The target is ribosome hibernation promoting factor, a bacterial protein that helps hold ribosomes in an inactive state.

Target sequence: MNLTISGHHLEVTPALREYVLTKLDRVTRHFDQVVDVSVLLTVEKLKEKERRQKAEVNLHVKGKDIFCETSHEDLYAAIDELMDKLDRQVVKHKDRLQDHHHQSPKRLNGDLGEPLS

The site is a largely helical surface, with neighbouring loops and strands, where a 67-residue minibinder sets two helices.

Starting binder sequence: NSLVSKKEMKKFLRETYKILSPIVEYLLSFFDKYGGEMSESEVDFILGLIAGVDYTMMRIKFDLEKN

A model of the two together, with the target as the first chain:
Amino acid sequence: MNLTISGHHLEVTPALREYVLTKLDRVTRHFDQVVDVSVLLTVEKLKEKERRQKAEVNLHVKGKDIFCETSHEDLYAAIDELMDKLDRQVVKHKDRLQDHHHQSPKRLNGDLGEPLS
Amino acid sequence: NSLVSKKEMKKFLRETYKILSPIVEYLLSFFDKYGGEMSESEVDFILGLIAGVDYTMMRIKFDLEKN
């Protein structure tokens, strides 16, 4: 997996890089089809008030690109929200791949988190 | 009358940045050395400390650039 982290109007510090890397690793470990990941962090200047921090991710997987973006006053909060959104999209994509493969007659919503043990 | 001049505030902020820098470096070094041995909640706690210090430093740096 190739990871690129870029900053627009901000320096990507070692701390910021480590934070993004660690959080992103948790999301992508569930998904073996990841080819490339690009993260762009932006500070946008708003004229009359506080700066808006923006975080974007492009996840390049076999068969699809997944894109998420968030904004927040706190860059780290934007990253946290971004990773949550990305995780949901990754889960959704995995479910679609399994449903497509299991083209069966009407089924119960059988992938609930029922305990087997 | 302001209690602190703009010049004194800038000096304070520069000194604060210098104090925080080795703290974030220490936290990163600790995480680099022991992060693989931590539980997920311990990782989150340390990353939270790193994020808090680093974000504070970013806010200071931006304010100093703005004048």

Every structure and outcome here is computed, not measured in a laboratory. Each mutant changes the binder and is compared with the template, the best design so far.

## Mutant 1

Problem: Binder Val24 grazes target Ala15, while binder Leu28 rests against target Pro14, Ala15 and Glu18. What follows from Val24 to Glu with Leu28 to Lys?

Solution: The modelled interface deteriorates sharply, leaving no reliable pose. Charges probably suit this partly nonpolar patch poorly, though neither substitution is isolated.

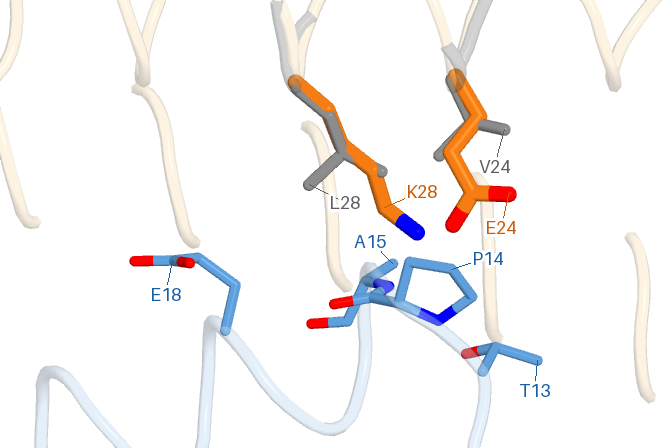
Val24 to Glu and Leu28 to Lys on the template's pose (old side chains gray, new orange), near target Pro14, Ala15 and Glu18 (blue). Only one of the repeated predictions is pictured each time, with dashes for its possible hydrogen bonds; a bond that most other predictions lack is treated as absent in the text.

## Mutant 2

Problem: What does Val24 to Leu do, at that same light contact with target Ala15?

Solution: The calculation disfavors it. Leucine still only brushes Ala15, and contacts with target Glu11, Thr13 and Glu18 are lost elsewhere. Extra bulk may shift the binder.

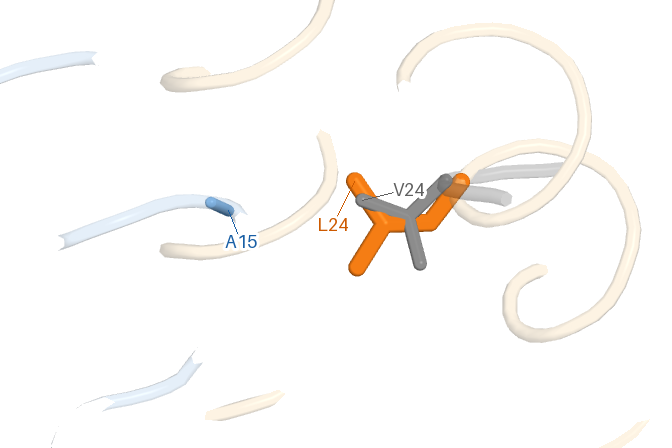
Val24 to Leu beside target Ala15.

## Mutant 3

Problem: In the binder's second helix, Asp44 forms a salt bridge with target Arg26, and Asp54 hydrogen-bonds to target Thr13 and Tyr76. How does Asp44 to Arg with Asp54 to Glu fare?

Solution: The pair is predicted to destabilize the complex greatly, and placement becomes uncertain. Arginine may repel Arg26, and the longer glutamate may misalign the hydrogen bonds.

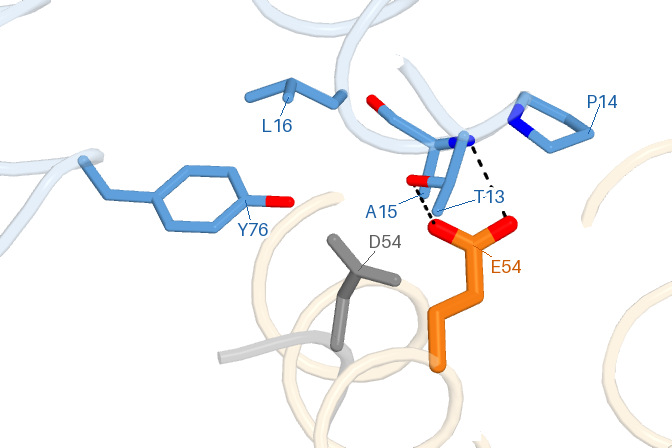
Asp54 to Glu near target Thr13, Ala15 and Tyr76.

## Mutant 4

Problem: Binder Ala51, in the second helix, sits against target Tyr19 and Tyr76. What does Ala51 to Met do?

Solution: The modelled interface deteriorates. Methionine meets the same tyrosines and gains no partner, suggesting a space better suited to a methyl group.

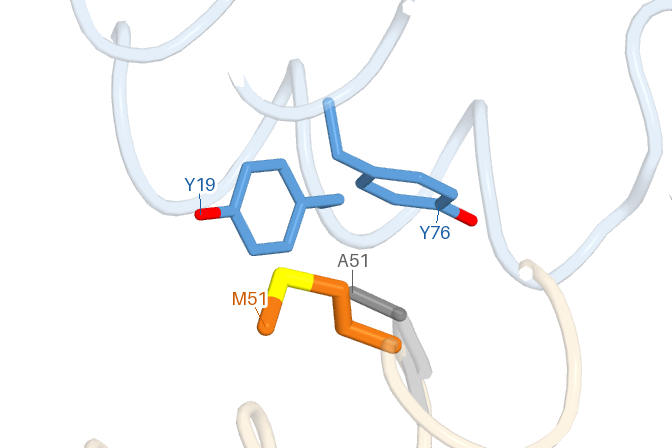
Ala51 to Met with target Tyr19 and Tyr76.

## Mutant 5

Problem: Binder Met58 leans on target Tyr76, while Lys66, near the binder's end, has no steady partner. What about Met58 to Ile with Lys66 to Trp?

Solution: This mutant is strongly disfavored by the calculation and lacks a dependable pose. Branched isoleucine may fit less readily than flexible methionine, but tryptophan could also contribute.

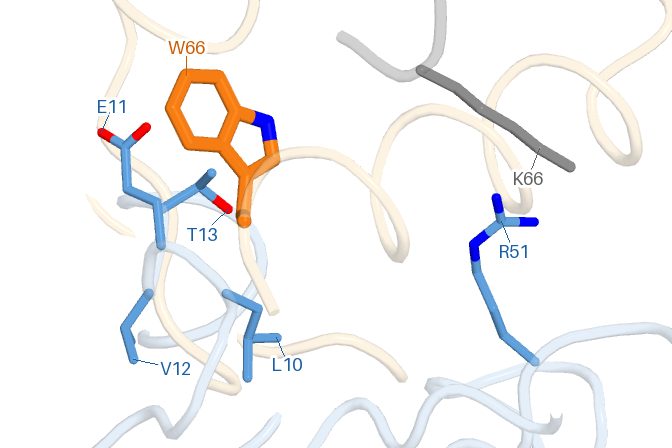
Lys66 to Trp on the template's pose, near target Leu10 and Arg51.

## Mutant 6

Problem: Binder Leu47, in the second helix, lies against target Tyr19 and Thr22. How does Leu47 to Trp fare?

Solution: A large destabilization is predicted, with no clear docking arrangement. The double ring is probably too bulky for leucine's space.

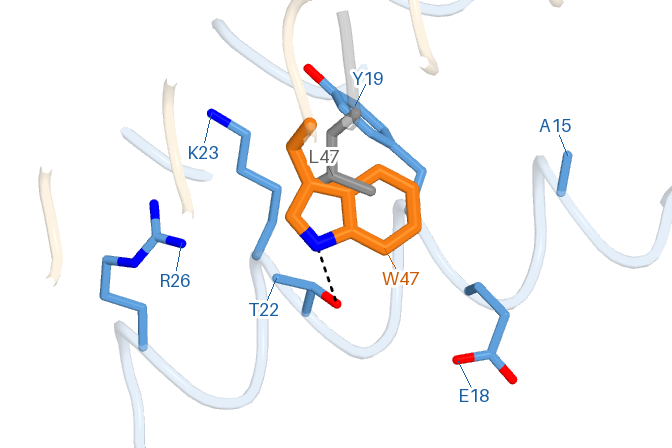
Leu47 to Trp near target Tyr19 and Thr22.

## Mutant 7

Problem: Binder Glu40 just reaches target Arg26, and binder Ala51 contacts target Tyr19 and Tyr76. What follows from Glu40 to Tyr with Ala51 to Val?

Solution: The modelled interface deteriorates severely, and the pose is unresolved. Crowding by valine would agree with the methionine result, although losing an acid near Arg26 may also matter.

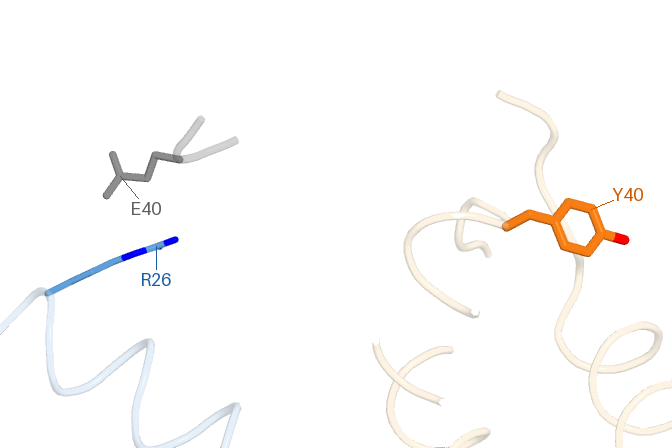
Glu40 to Tyr on the template's pose, beside target Arg26.

## Mutant 8

Problem: Binder Leu28 covers target Pro14 and Ala15, and binder Asp54 bonds to target Thr13 and Tyr76. What do Leu28 to Asp and Asp54 to Ile do together?

Solution: The calculation heavily disfavors them and cannot place the binder confidently. A nonpolar contact becomes charged and a hydrogen-bonding group disappears; either could be responsible.

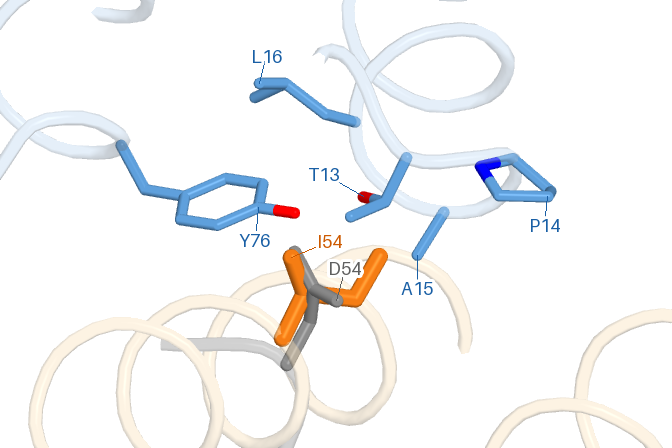
Asp54 to Ile on the template's pose, near target Thr13 and Tyr76.

## Mutant 9

Problem: Binder Ile50, in the second helix, presses against target Ala15. What is the effect of Ile50 to Tyr?

Solution: It is predicted to destabilize the complex severely, leaving no trustworthy pose. The long aromatic side chain may prevent close approach to the target helix.

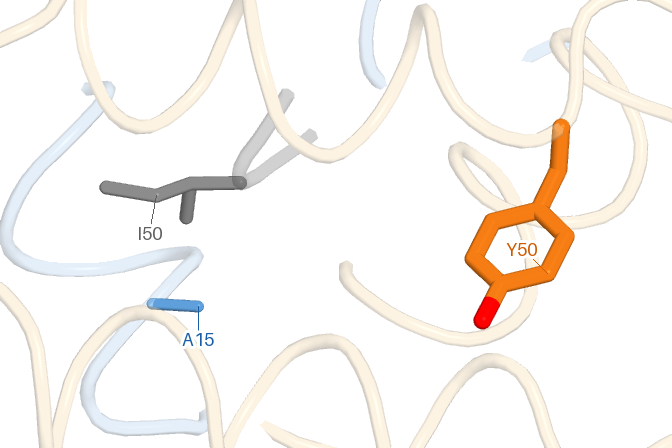
Ile50 to Tyr on the template's pose, beside target Ala15.

## Mutant 10

Problem: Binder Lys66 ends the second helix without a lasting target contact. What does Lys66 to Asp do?

Solution: The modelled interface improves, and Asp66 joins the template. It forms a salt bridge with target Arg51, although binder Met58 loses contact with target Tyr76. An acid probably complements this basic region better than lysine.

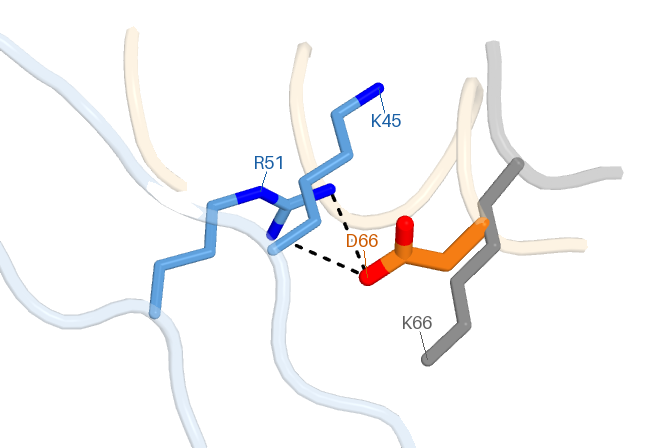
Lys66 to Asp with target Lys45 and Arg51.

## Mutant 11

Problem: Binder Asp54 bonds to target Thr13 and Tyr76, while binder Phe62 rests on target Val43 and Arg51. How does Asp54 to Ile with Phe62 to Asp fare?

Solution: The calculation strongly disfavors the pair, giving no reliable placement. Lost hydrogen bonds at position 54 are a plausible cause, but this mutant cannot separate the substitutions.

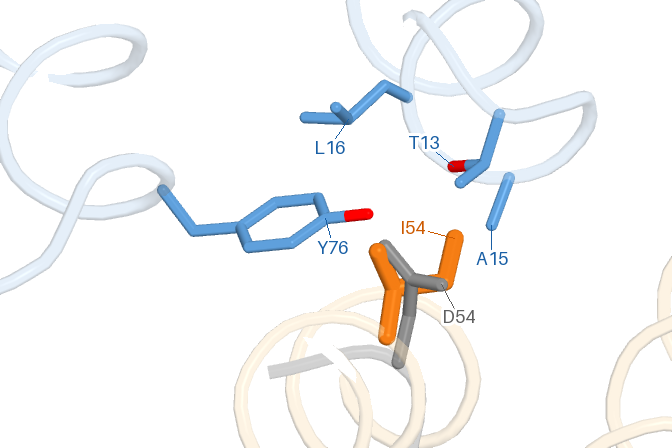
Asp54 to Ile on the template's pose, near target Thr13, Ala15 and Tyr76.

## Mutant 12

Problem: Besides its hydrogen bonds, binder Asp54 fits against target Ala15 and Tyr76. What happens with Asp54 to Ala alone?

Solution: The modelled interface deteriorates greatly, and no convincing pose emerges. Alanine is unlikely to crowd anything, so the loss of aspartate's interactions is the likelier cause.

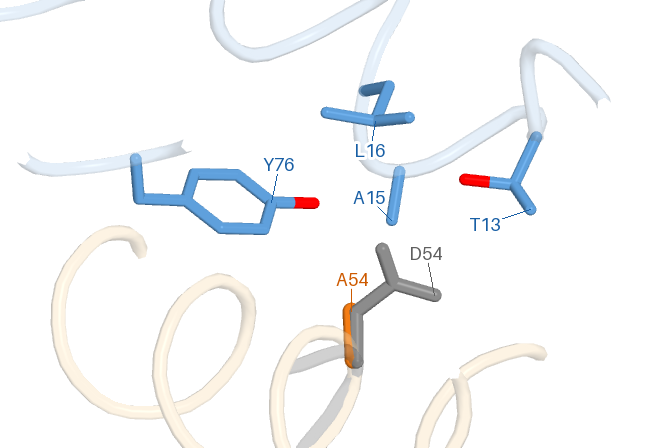
Asp54 to Ala on the template's pose, near target Thr13 and Tyr76.

## Mutant 13

Problem: Binder Tyr55, in the second helix, lies against target Asp74 and Tyr76. What follows from Tyr55 to Ser?

Solution: It is predicted to stabilize the complex and is carried forward. Serine hydrogen-bonds to Asp74, suggesting that a short polar side chain suits this acidic loop better than a large ring.

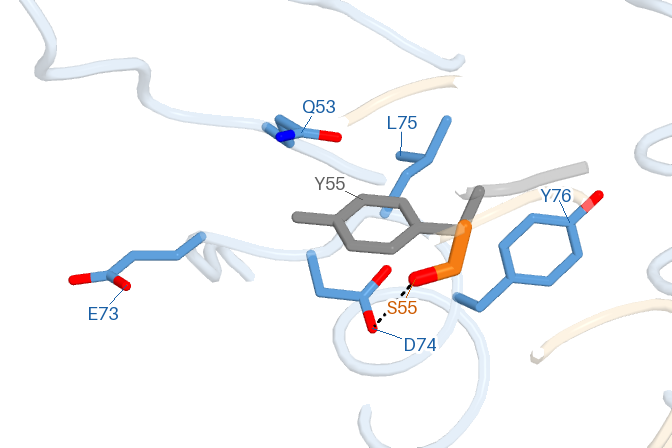
Tyr55 to Ser near target Asp74 and Tyr76.

## Mutant 14

Problem: In this template, binder Asp54 touches target Ala15 and hydrogen-bonds to target Tyr76. What does Asp54 to Tyr do?

Solution: The calculation disfavors it by a wide margin, and the binder's position is uncertain. Tyrosine can hydrogen-bond, but its ring probably cannot fit where aspartate does.

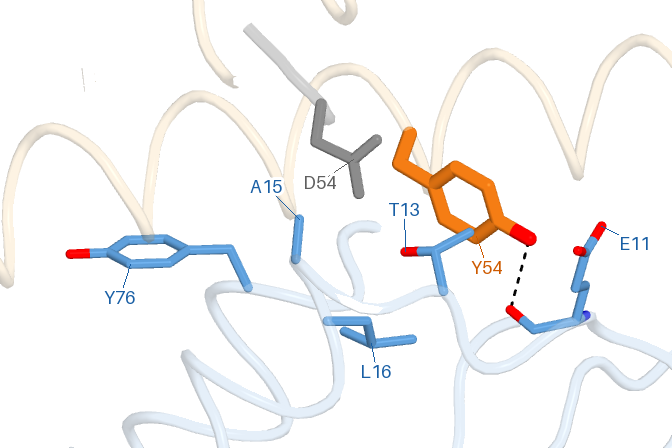
Asp54 to Tyr near target Thr13, Ala15 and Tyr76.

## Mutant 15

Problem: Asp32 and Gly35, in the binder's first helix, make no consistent target contact. How does Asp32 to Arg with Gly35 to Lys fare?

Solution: The pair is favored by the calculation, and both enter the template. Each forms a salt bridge with target Glu18. Charge complementarity likely explains the gain, though their separate shares are unknown.

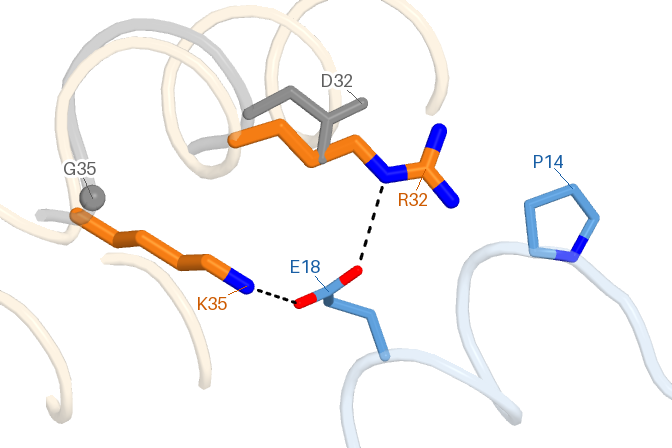
Asp32 to Arg and Gly35 to Lys with target Pro14 and Glu18.

## Mutant 16

Problem: Binder Met58 now rests against target Leu75. What is the effect of Met58 to Gln?

Solution: It is predicted to destabilize the complex. Glutamine only skims target Thr13, and binder Glu65 loses its salt bridge with target Arg51. A polar amide probably replaces methionine's nonpolar contact poorly.

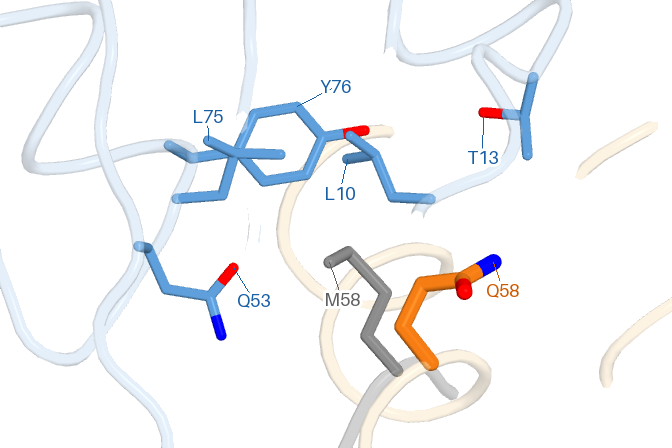
Met58 to Gln near target Thr13 and Leu75.

## Mutant 17

Problem: Binder Phe62 lies on target strand residues Val43 and Arg51. What does Phe62 to Asp do alone?

Solution: The modelled interface is about as good as before, and the template keeps Phe62. Aspartate loses Val43 but still touches Arg51 and adds a salt bridge to it, perhaps an even trade.

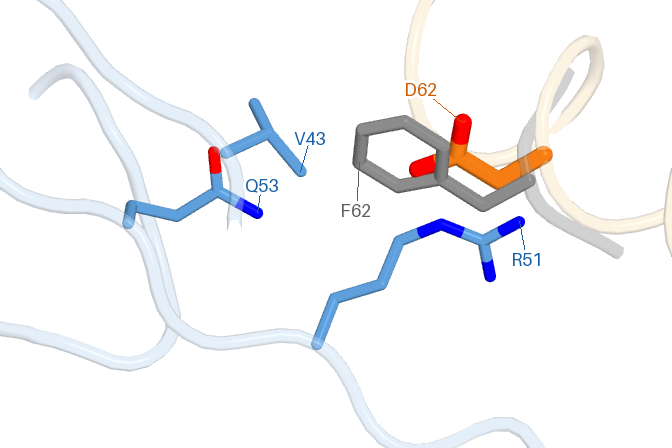
Phe62 to Asp with target Val43 and Arg51.

## Mutant 18

Problem: Binder Asp54 contacts target Ala15 and hydrogen-bonds to target Thr13 and Tyr76. How does Asp54 to Met fare?

Solution: A large destabilization is predicted. Methionine touches Tyr76 but makes neither hydrogen bond, while binder Ile50 and Ser55 lose their packing against Ala15 and Tyr76, respectively. The short carboxylate appears to help seat the helix.

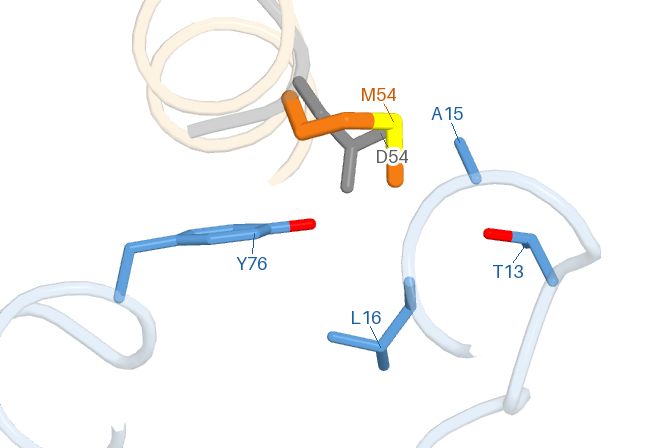
Asp54 to Met near target Thr13, Ala15 and Tyr76.

## What the target wants

The best design is mutant 15, carrying Asp32 to Arg, Gly35 to Lys, Tyr55 to Ser and Lys66 to Asp. The calculation favors it greatly over the start and models its interface confidently.

Final binder sequence: NSLVSKKEMKKFLRETYKILSPIVEYLLSFFRKYKGEMSESEVDFILGLIAGVDSTMMRIKFDLEDN

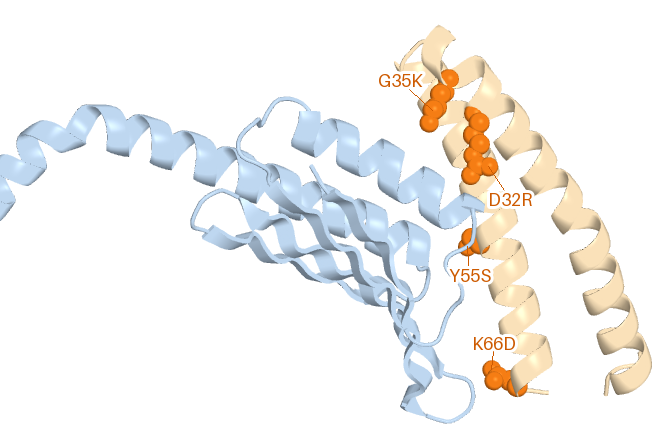
The final complex, with the target pale blue, the binder pale orange and side chains that differ from the start as orange spheres.

The predictions favor a closely fitted centre. Binder Leu28, Leu47, Ile50 and a small Ala51 supply nonpolar contacts around target Ala15, Tyr19 and Tyr76. Binder Asp54 supplies hydrogen bonds to target Thr13 and Tyr76, and every mutant replacing it is strongly disfavored. Nearby, the calculation prefers a small hydrogen-bond donor at binder position 55, facing target Asp74, and methionine over glutamine at 58, facing target Leu75.

At the edges, the predictions favor complementary charges: basic side chains at binder positions 32 and 35 for target Glu18, and an acid at 66 for target Lys45 and Arg51. Binder Glu40, Asp44 and Glu65 also pair with target Arg29, Arg26 and Arg51, respectively, though none is varied alone. Binder position 62 accepts phenylalanine or aspartate.

The calculations argue against replacing binder Asp54 or adding bulk at binder positions 24, 47, 50 and 51. Charge at position 28 also looks unfavorable, although that evidence comes only from paired substitutions.